Mutating a nanobody against ThiS

Our target is the sulfur carrier protein ThiS from a Nitrososphaeria archaeon.

The target sequence: MTKVRTKYLAAMREFTEKPGEEIELPENATITTYIEEILKRYPEAKKYLLSNDGKLRDGINVAVNGDVVPRSRYEQTLLRDGDEVVIIPPIAGG

The starting nanobody, numbered sequentially along its chain: QVQLQESGGGLVQAGGSLRLSCAASGNILSIHVVGWYRQAPGKEREFVAAIFLGGVTHYADSVKGRFTISRDNAKNTVYLQMNSLKPEDTAVYYCASWSGSYWGQGTQVTVSS

This is the structural model for those sequences.
Amino acid sequence: MTKVRTKYLAAMREFTEKPGEEIELPENATITTYIEEILKRYPEAKKYLLSNDGKLRDGINVAVNGDVVPRSRYEQTLLRDGDEVVIIPPIAGG
Amino acid sequence: QVQLQESGGGLVQAGGSLRLSCAASGNILSIHVVGWYRQAPGKEREFVAAIFLGGVTHYADSVKGRFTISRDNAKNTVYLQMNSLKPEDTAVYYCASWSGSYWGQGTQVTVSS
Repeated sequence: MTKVRTKYLAAMREFTEKPGEEIELPENATITTYIEEILKRYPEAKKYLLSNDGKLRDGINVAVNGDVVPRSRYEQTLLRDGDEVVIIPPIAGG
Repeated sequence: QVQLQESGGGLVQAGGSLRLSCAASGNILSIHVVGWYRQAPGKEREFVAAIFLGGVTHYADSVKGRFTISRDNAKNTVYLQMNSLKPEDTAVYYCASWSGSYWGQGTQVTVSS
């Protein structure tokens, strides 16, 4: 099991009603694994995170330890114990 | 490394059912999210349904309640059960990874009125 820390920003803080938490993920978890866990815990975030095209909504990004990861790499970006994973909201004006 | 192949399409009367299969040639567990998309002649490809490795699903509003996506990781296969089919569902159906890196060749579904 891999344990990561997450912070909730903007609308995610409203959906979760907390500033952050620790999340336990299965071995070999990727950023996409993390996204699924968020959707399991907070189903109401689905419309915020997923587009009508069935993909992550434009402007939503994920950062690992402060580094924004390109979306093309989410399925192969492994997470490690103690990583900080944050959903970054869309930039204002978009 | 991973190839996706759709099957199960065909001709069916309105109100009928079909089950599409999306088989992976490699390890489907390496594809966390698999989606179904469709494209009718002269129209842009549109999203139908997606399923995450852990079972979370997401559906387009136009198919919610009629279509069910599922996956059998042991068989390296994702399924789309299509019930209550309408002529508007006529399209080529593709399965694809969420990243867009893997796409199938498509299977034709034709719903007659």

Every structure here is computed, and every verdict on binding comes from scoring a predicted interface, not from a measurement.

We begin with p.Gly54Asp+p.Val56Ile in the binder's CDR2. Both original residues hydrogen-bond through the backbone to target Glu36, and Val56 also rests against Glu36, Leu39 and Lys40. The mutant ranks far worse than the starting design, our baseline, and the model cannot place it reliably. An aspartate may be repelled by Glu36, or the isoleucine may crowd its site, but we cannot separate the two.

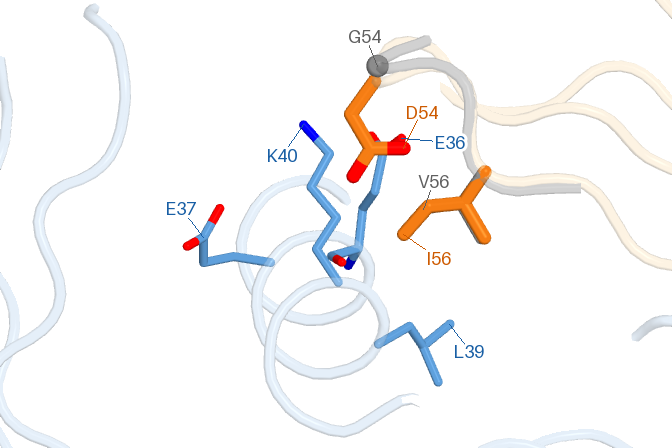
Here p.Gly54Asp+p.Val56Ile is laid onto the baseline pose near target Glu36, Glu37, Leu39 and Lys40, with old side chains gray, new ones orange and target residues blue. These views use one predicted model apiece and draw its polar contacts as dashes; a bond that most other predictions lack is treated as absent in the text.

Next is p.Gly100Tyr, at a CDR3 glycine with no stable hold on the target. Predicted binding is greatly reduced, and no dependable pose emerges. With no contact to lose, the cause is unclear, though the loop may need glycine's flexibility in this particular sequence.

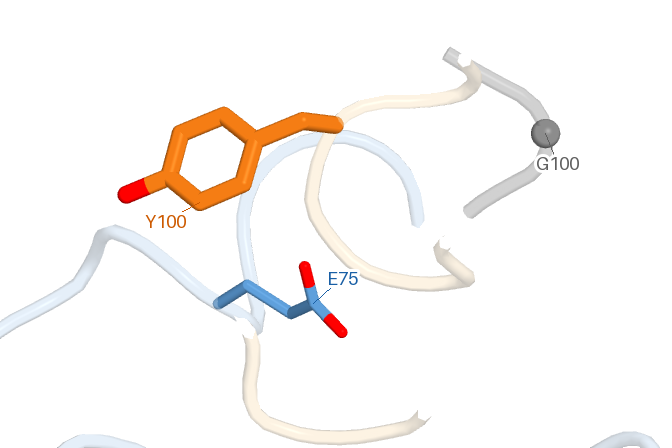
The p.Gly100Tyr mutant is overlaid on the baseline pose beside target Glu75.

Now take p.Thr57Asp+p.Ser99Gly. Binder Thr57 makes a backbone hydrogen bond to target Lys46, while Ser99 only grazes target Glu75. Predicted binding is essentially unchanged, and we keep the baseline. Both contacts persist, and binder Phe52 picks up target Thr32. The bond to Lys46 uses the main chain, which probably explains why it survives a different side chain.

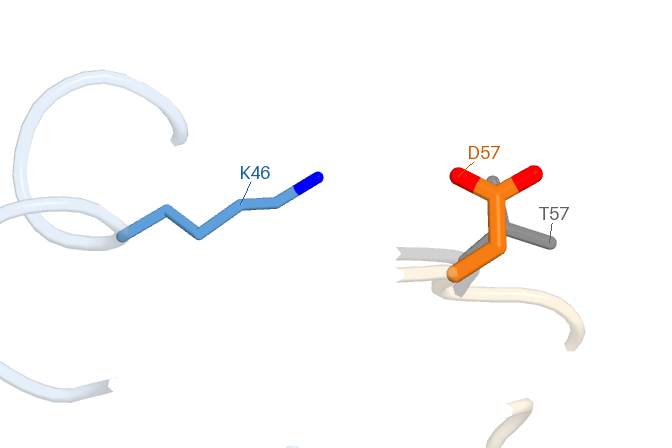
The p.Thr57Asp mutation is shown with target Lys46.

In p.Val33Leu+p.Leu53Gln, we change a CDR1 valine that brushes target Thr32 and Glu75, and a CDR2 leucine that brushes Glu36. This mutant is inferior by the score. The new residues stay just as peripheral, but their neighbours shift. Binder Phe52 gains target Thr32 and Ile35, while His32 loses its packing on Thr33 and its hydrogen bond to Glu36, and Trp98 loses Leu50. The cost seems to be indirect.

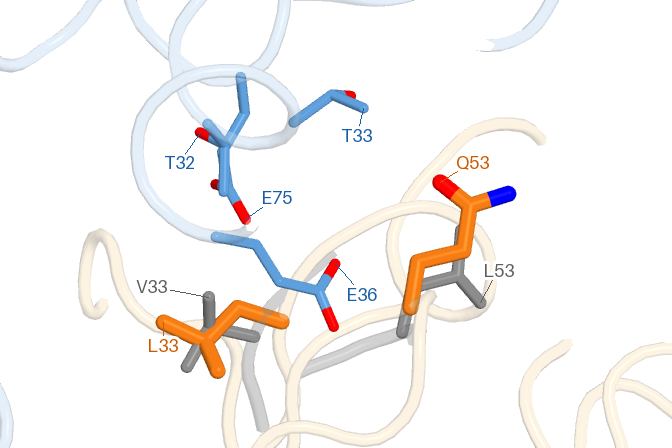
The p.Val33Leu+p.Leu53Gln pair appears with target Thr32, Thr33, Glu36 and Glu75.

What about p.Val33Leu alone, replacing that same lightly engaged valine? By the model, it is far less likely to bind than the baseline. Leu33 skims target Gly54 and Glu75. Binder Phe47 and Phe52 gain some packing, but Val56 loses target Leu39, His58 its bond to the Ser51 backbone, and Trp98 again loses Leu50. The longer side chain may be nudging the surrounding loops out of position.

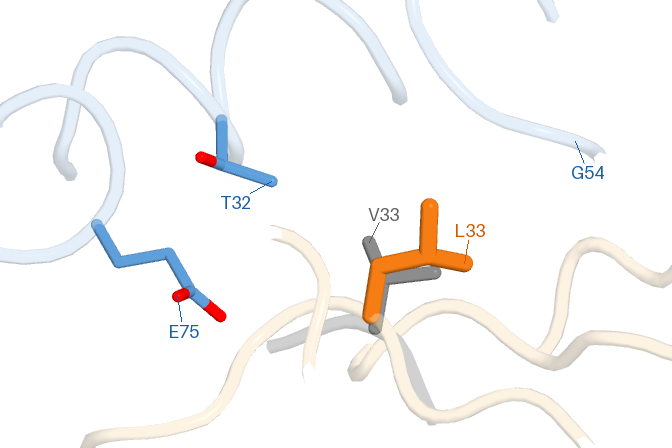
The p.Val33Leu mutation is drawn with target Thr32, Gly54 and Glu75.

We turn to p.Leu53Tyr, where the leucine lies at the edge of target Glu36. Predicted binding is improved, so this becomes the baseline. The tyrosine hardly meets Glu36 either, and the new hydrogen bond forms elsewhere, between binder Ser99 and target Glu75. Perhaps the ring subtly changes how the nanobody sits, since its own contacts do not explain the gain.

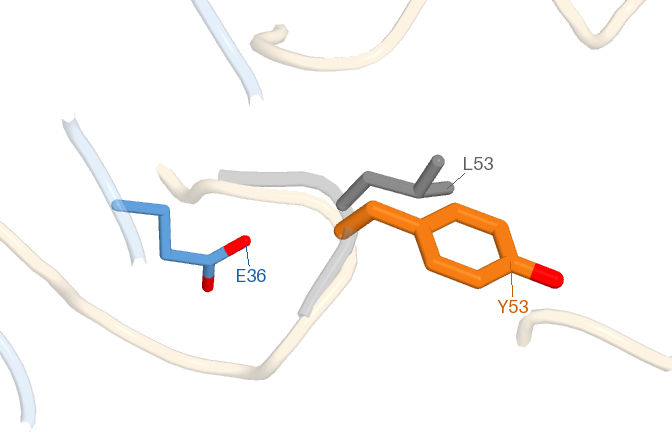
The p.Leu53Tyr mutation is seen beside target Glu36.

Next door is p.Phe52Leu. In the current baseline, this phenylalanine lies against Thr32, Ile35, Glu36 and Leu39 on a target helix. The mutant ranks far worse, with no trustworthy placement. Leucine is hydrophobic too, but it probably cannot cover the surface that the broad, flat ring does.

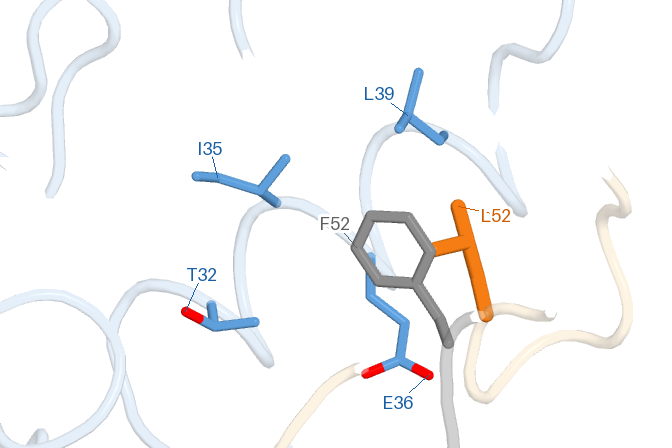
The p.Phe52Leu mutation is shown among target Thr32, Ile35, Glu36 and Leu39.

With p.Val56Ser, we alter the binder valine that sits on target Glu36, Leu39 and Lys40 and bonds to Glu36 through its backbone. The chance of binding falls sharply, by the model, which finds no convincing pose. Serine could still offer that backbone bond, so the likely loss is nonpolar packing against the leucine and the hydrocarbon stretches of the charged side chains.

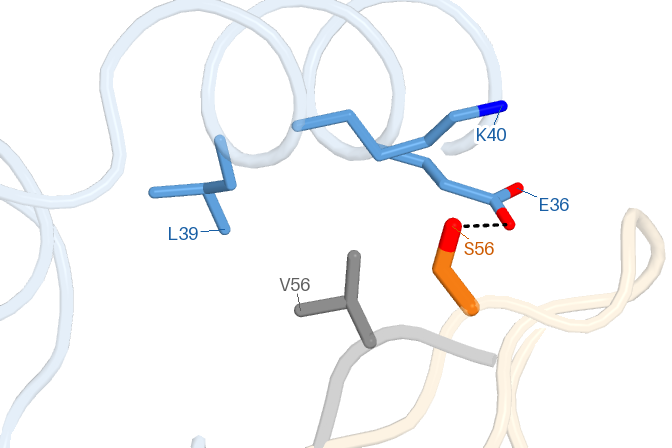
The p.Val56Ser mutation appears with target Glu36, Leu39 and Lys40.

Consider p.Gly54Tyr+p.His58Tyr. Binder Gly54 supplies a backbone bond to target Glu36, while His58 lies against target Leu50 and Gly54 and bonds to the Ser51 backbone. The mutant is superior by the score, and we carry both tyrosines forward. Tyr54 keeps the backbone bond and adds packing on target Pro26 and Glu36. Tyr58 retains the histidine's contacts and also leans on Ser51. Framework Tyr37 now bonds to the backbone of target Asp53, although the Ser99 bond to Glu75 disappears. The rings plausibly help by covering more surface, but neither can take the credit alone.

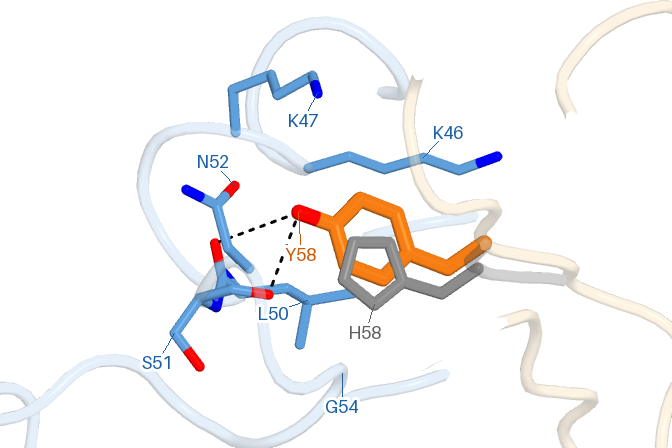
The p.His58Tyr mutation is drawn with target Lys46, Lys47, Leu50, Ser51, Asn52 and Gly54.

Back in CDR1, p.Ile31Leu replaces an isoleucine that only just reaches target Glu75. The ranking is about level, and the baseline stays. Leu31 has no lasting target contact, which suggests that the original touch contributes little.

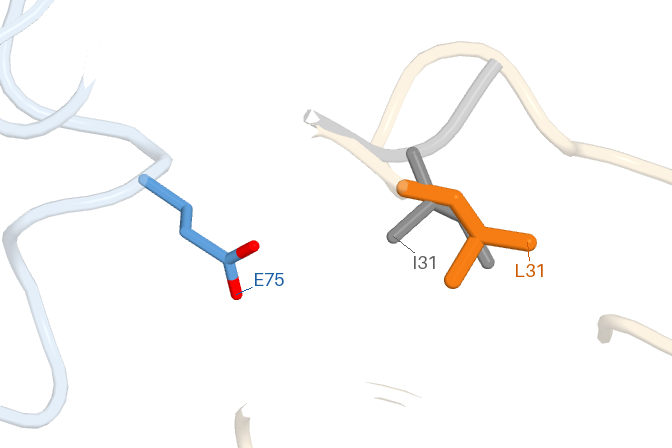
The p.Ile31Leu mutation is shown near target Glu75.

Then comes p.Ile31His+p.Gly55Asn, changing that isoleucine together with a binder glycine whose backbone bonds to target Glu36. Predicted binding drops steeply, and the pose is uncertain. Glycine can take backbone angles that are difficult for most residues, so its loss may distort CDR2, although the histidine could also be responsible.

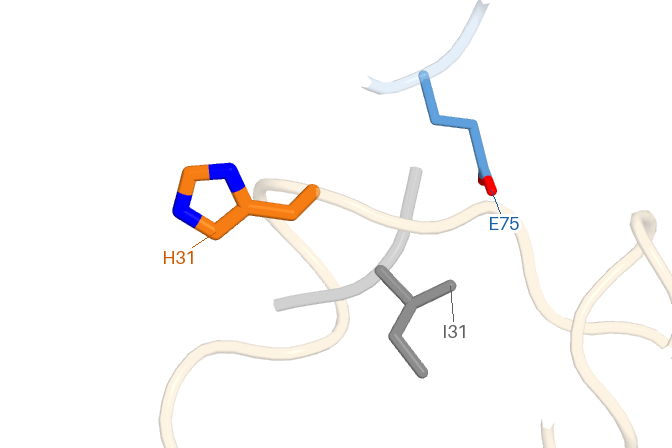
The p.Ile31His mutation is overlaid on the baseline pose near target Glu75.

In p.Tyr53Trp+p.Tyr54Phe, we exchange binder Tyr53, which grazes target Glu36, and Tyr54, which covers Pro26 and Glu36 and bonds to the latter through its backbone. This one is much inferior by the score, and the model cannot settle on a complex. Tryptophan's bulk or the missing hydroxyl at position 54 could matter. Simply keeping both positions aromatic is not enough.

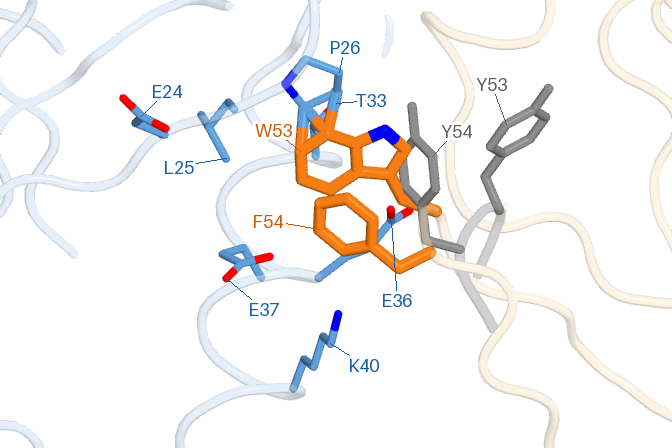
The p.Tyr53Trp+p.Tyr54Phe pair appears with target Glu24, Leu25, Pro26, Thr33, Glu36, Glu37 and Lys40.

The mutation p.Tyr53His changes only the tyrosine at the fringe of target Glu36. It ranks far below the baseline. Yet His53 gains a backbone hydrogen bond to Glu36, so the contacts do not account for the result. An added bond is no guarantee of a better design.

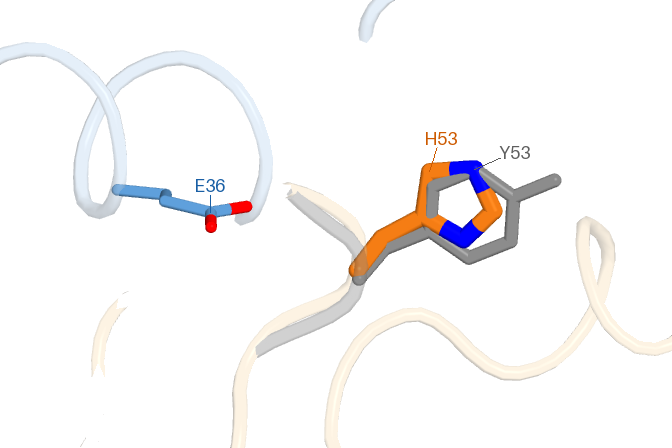
The p.Tyr53His mutation is seen with target Glu36.

Now we have p.Thr57Arg+p.Tyr58Arg. Binder Thr57 bonds through its backbone to target Lys46, and Tyr58 lies along target Leu50, Ser51 and Gly54, bonding to the Ser51 backbone. The mutant is much less likely to bind, by the model, and has no reliable pose. It brings positive charge toward target Lys46 and Lys47 and removes a well-packed ring, and either could be costly.

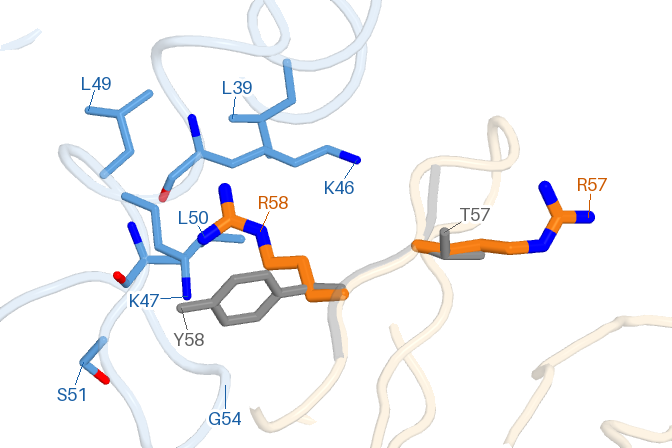
The p.Thr57Arg+p.Tyr58Arg pair is laid onto the baseline pose with target Leu39, Lys46, Lys47, Leu49, Leu50, Ser51 and Gly54.

Our next mutant is p.Tyr53Leu+p.Gly100Tyr. Binder Tyr53 skims target Glu36, and Gly100 now skims target Lys55. The pair ranks better and becomes the baseline. Leu53 remains marginal, and Tyr100 makes no consistent contact. Elsewhere, binder His32 gains target Glu75 and Tyr54 gains Thr33, while Phe52 and Trp98 let go of Thr32, and Trp98 loses a backbone bond to Lys55. Recall that each of these mutations goes against an earlier result. Their effects seem to depend on the surrounding sequence, perhaps through loop shape, and we cannot assign the gain to either.

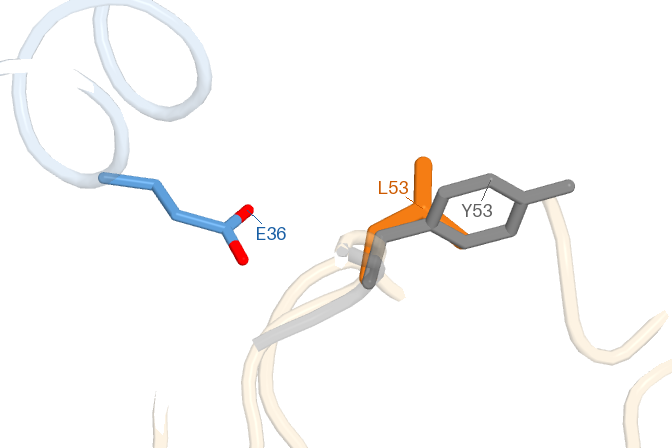
The p.Tyr53Leu mutation is shown beside target Glu36.

With p.Leu53Tyr+p.Gly55Tyr, we change the leucine brushing target Glu36 and the glycine that bonds to it through the backbone. Predicted binding is strongly reduced, so the baseline stands. Both interactions remain, binder Val33 adds a backbone bond to target Glu75, and Phe52 regains Thr32. The contacts therefore offer no explanation. Strain from replacing Gly55 would fit both mutants that alter it, but neither changes it alone.

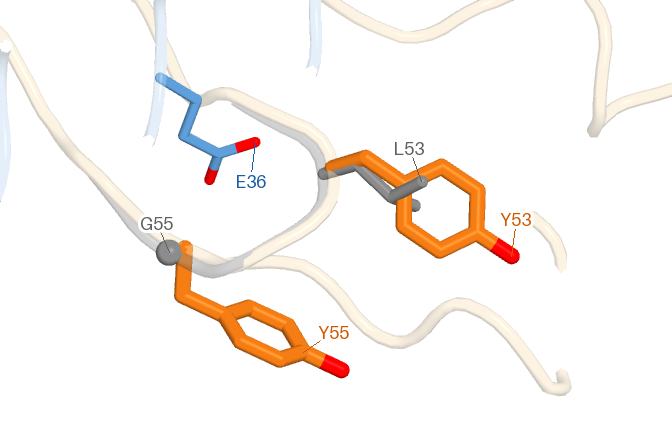
The p.Leu53Tyr+p.Gly55Tyr pair is drawn with target Glu36.

The best design overall is thus the start with p.Gly54Tyr+p.His58Tyr+p.Gly100Tyr, and with position 53 back to leucine. It ranks far better than the starting nanobody, and the model is confident in its interface.

Its sequence: QVQLQESGGGLVQAGGSLRLSCAASGNILSIHVVGWYRQAPGKEREFVAAIFLYGVTYYADSVKGRFTISRDNAKNTVYLQMNSLKPEDTAVYYCASWSYSYWGQGTQVTVSS

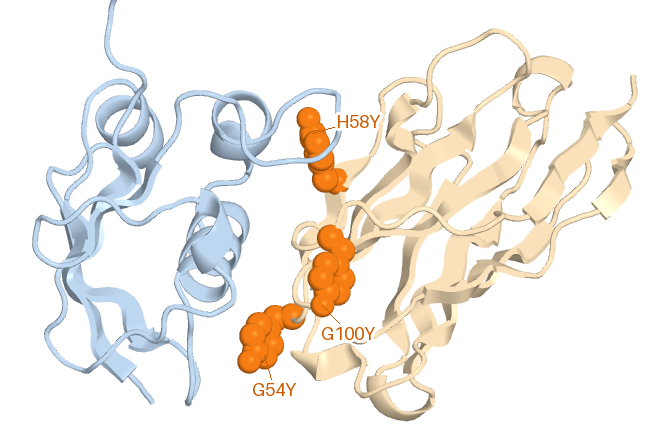
The whole final complex shows the target in pale blue and the binder in pale orange, with side chains that differ from the start as orange spheres.

So what does ThiS want from a binder? The predictions favor a CDR2 whose backbone at positions 54 to 56 bonds to target Glu36, supported by binder His32, with the backbone at 57 reaching target Lys46. Along that helix they favor the phenylalanine ring at binder position 52 and a nonpolar valine at 56. They also favor tyrosines at 54 and 58, as a pair, spanning from target Pro26 to Leu50. Binder Tyr37, Phe47 and Trp98 hold the target loop from Leu50 to Leu56, though they are never mutated here, and Ser99 bonds to target Glu75.

The predictions argue against leucine at binder positions 33 and 52, histidine at 53 and serine at 56. On the weaker evidence of paired mutations, they favor keeping Gly55 and avoiding aspartate at 54 or arginines at 57 and 58. Positions 53 and 100 hardly contact the target, yet mutants there move the ranking in both directions, so judge them in the sequence where you mean to use them.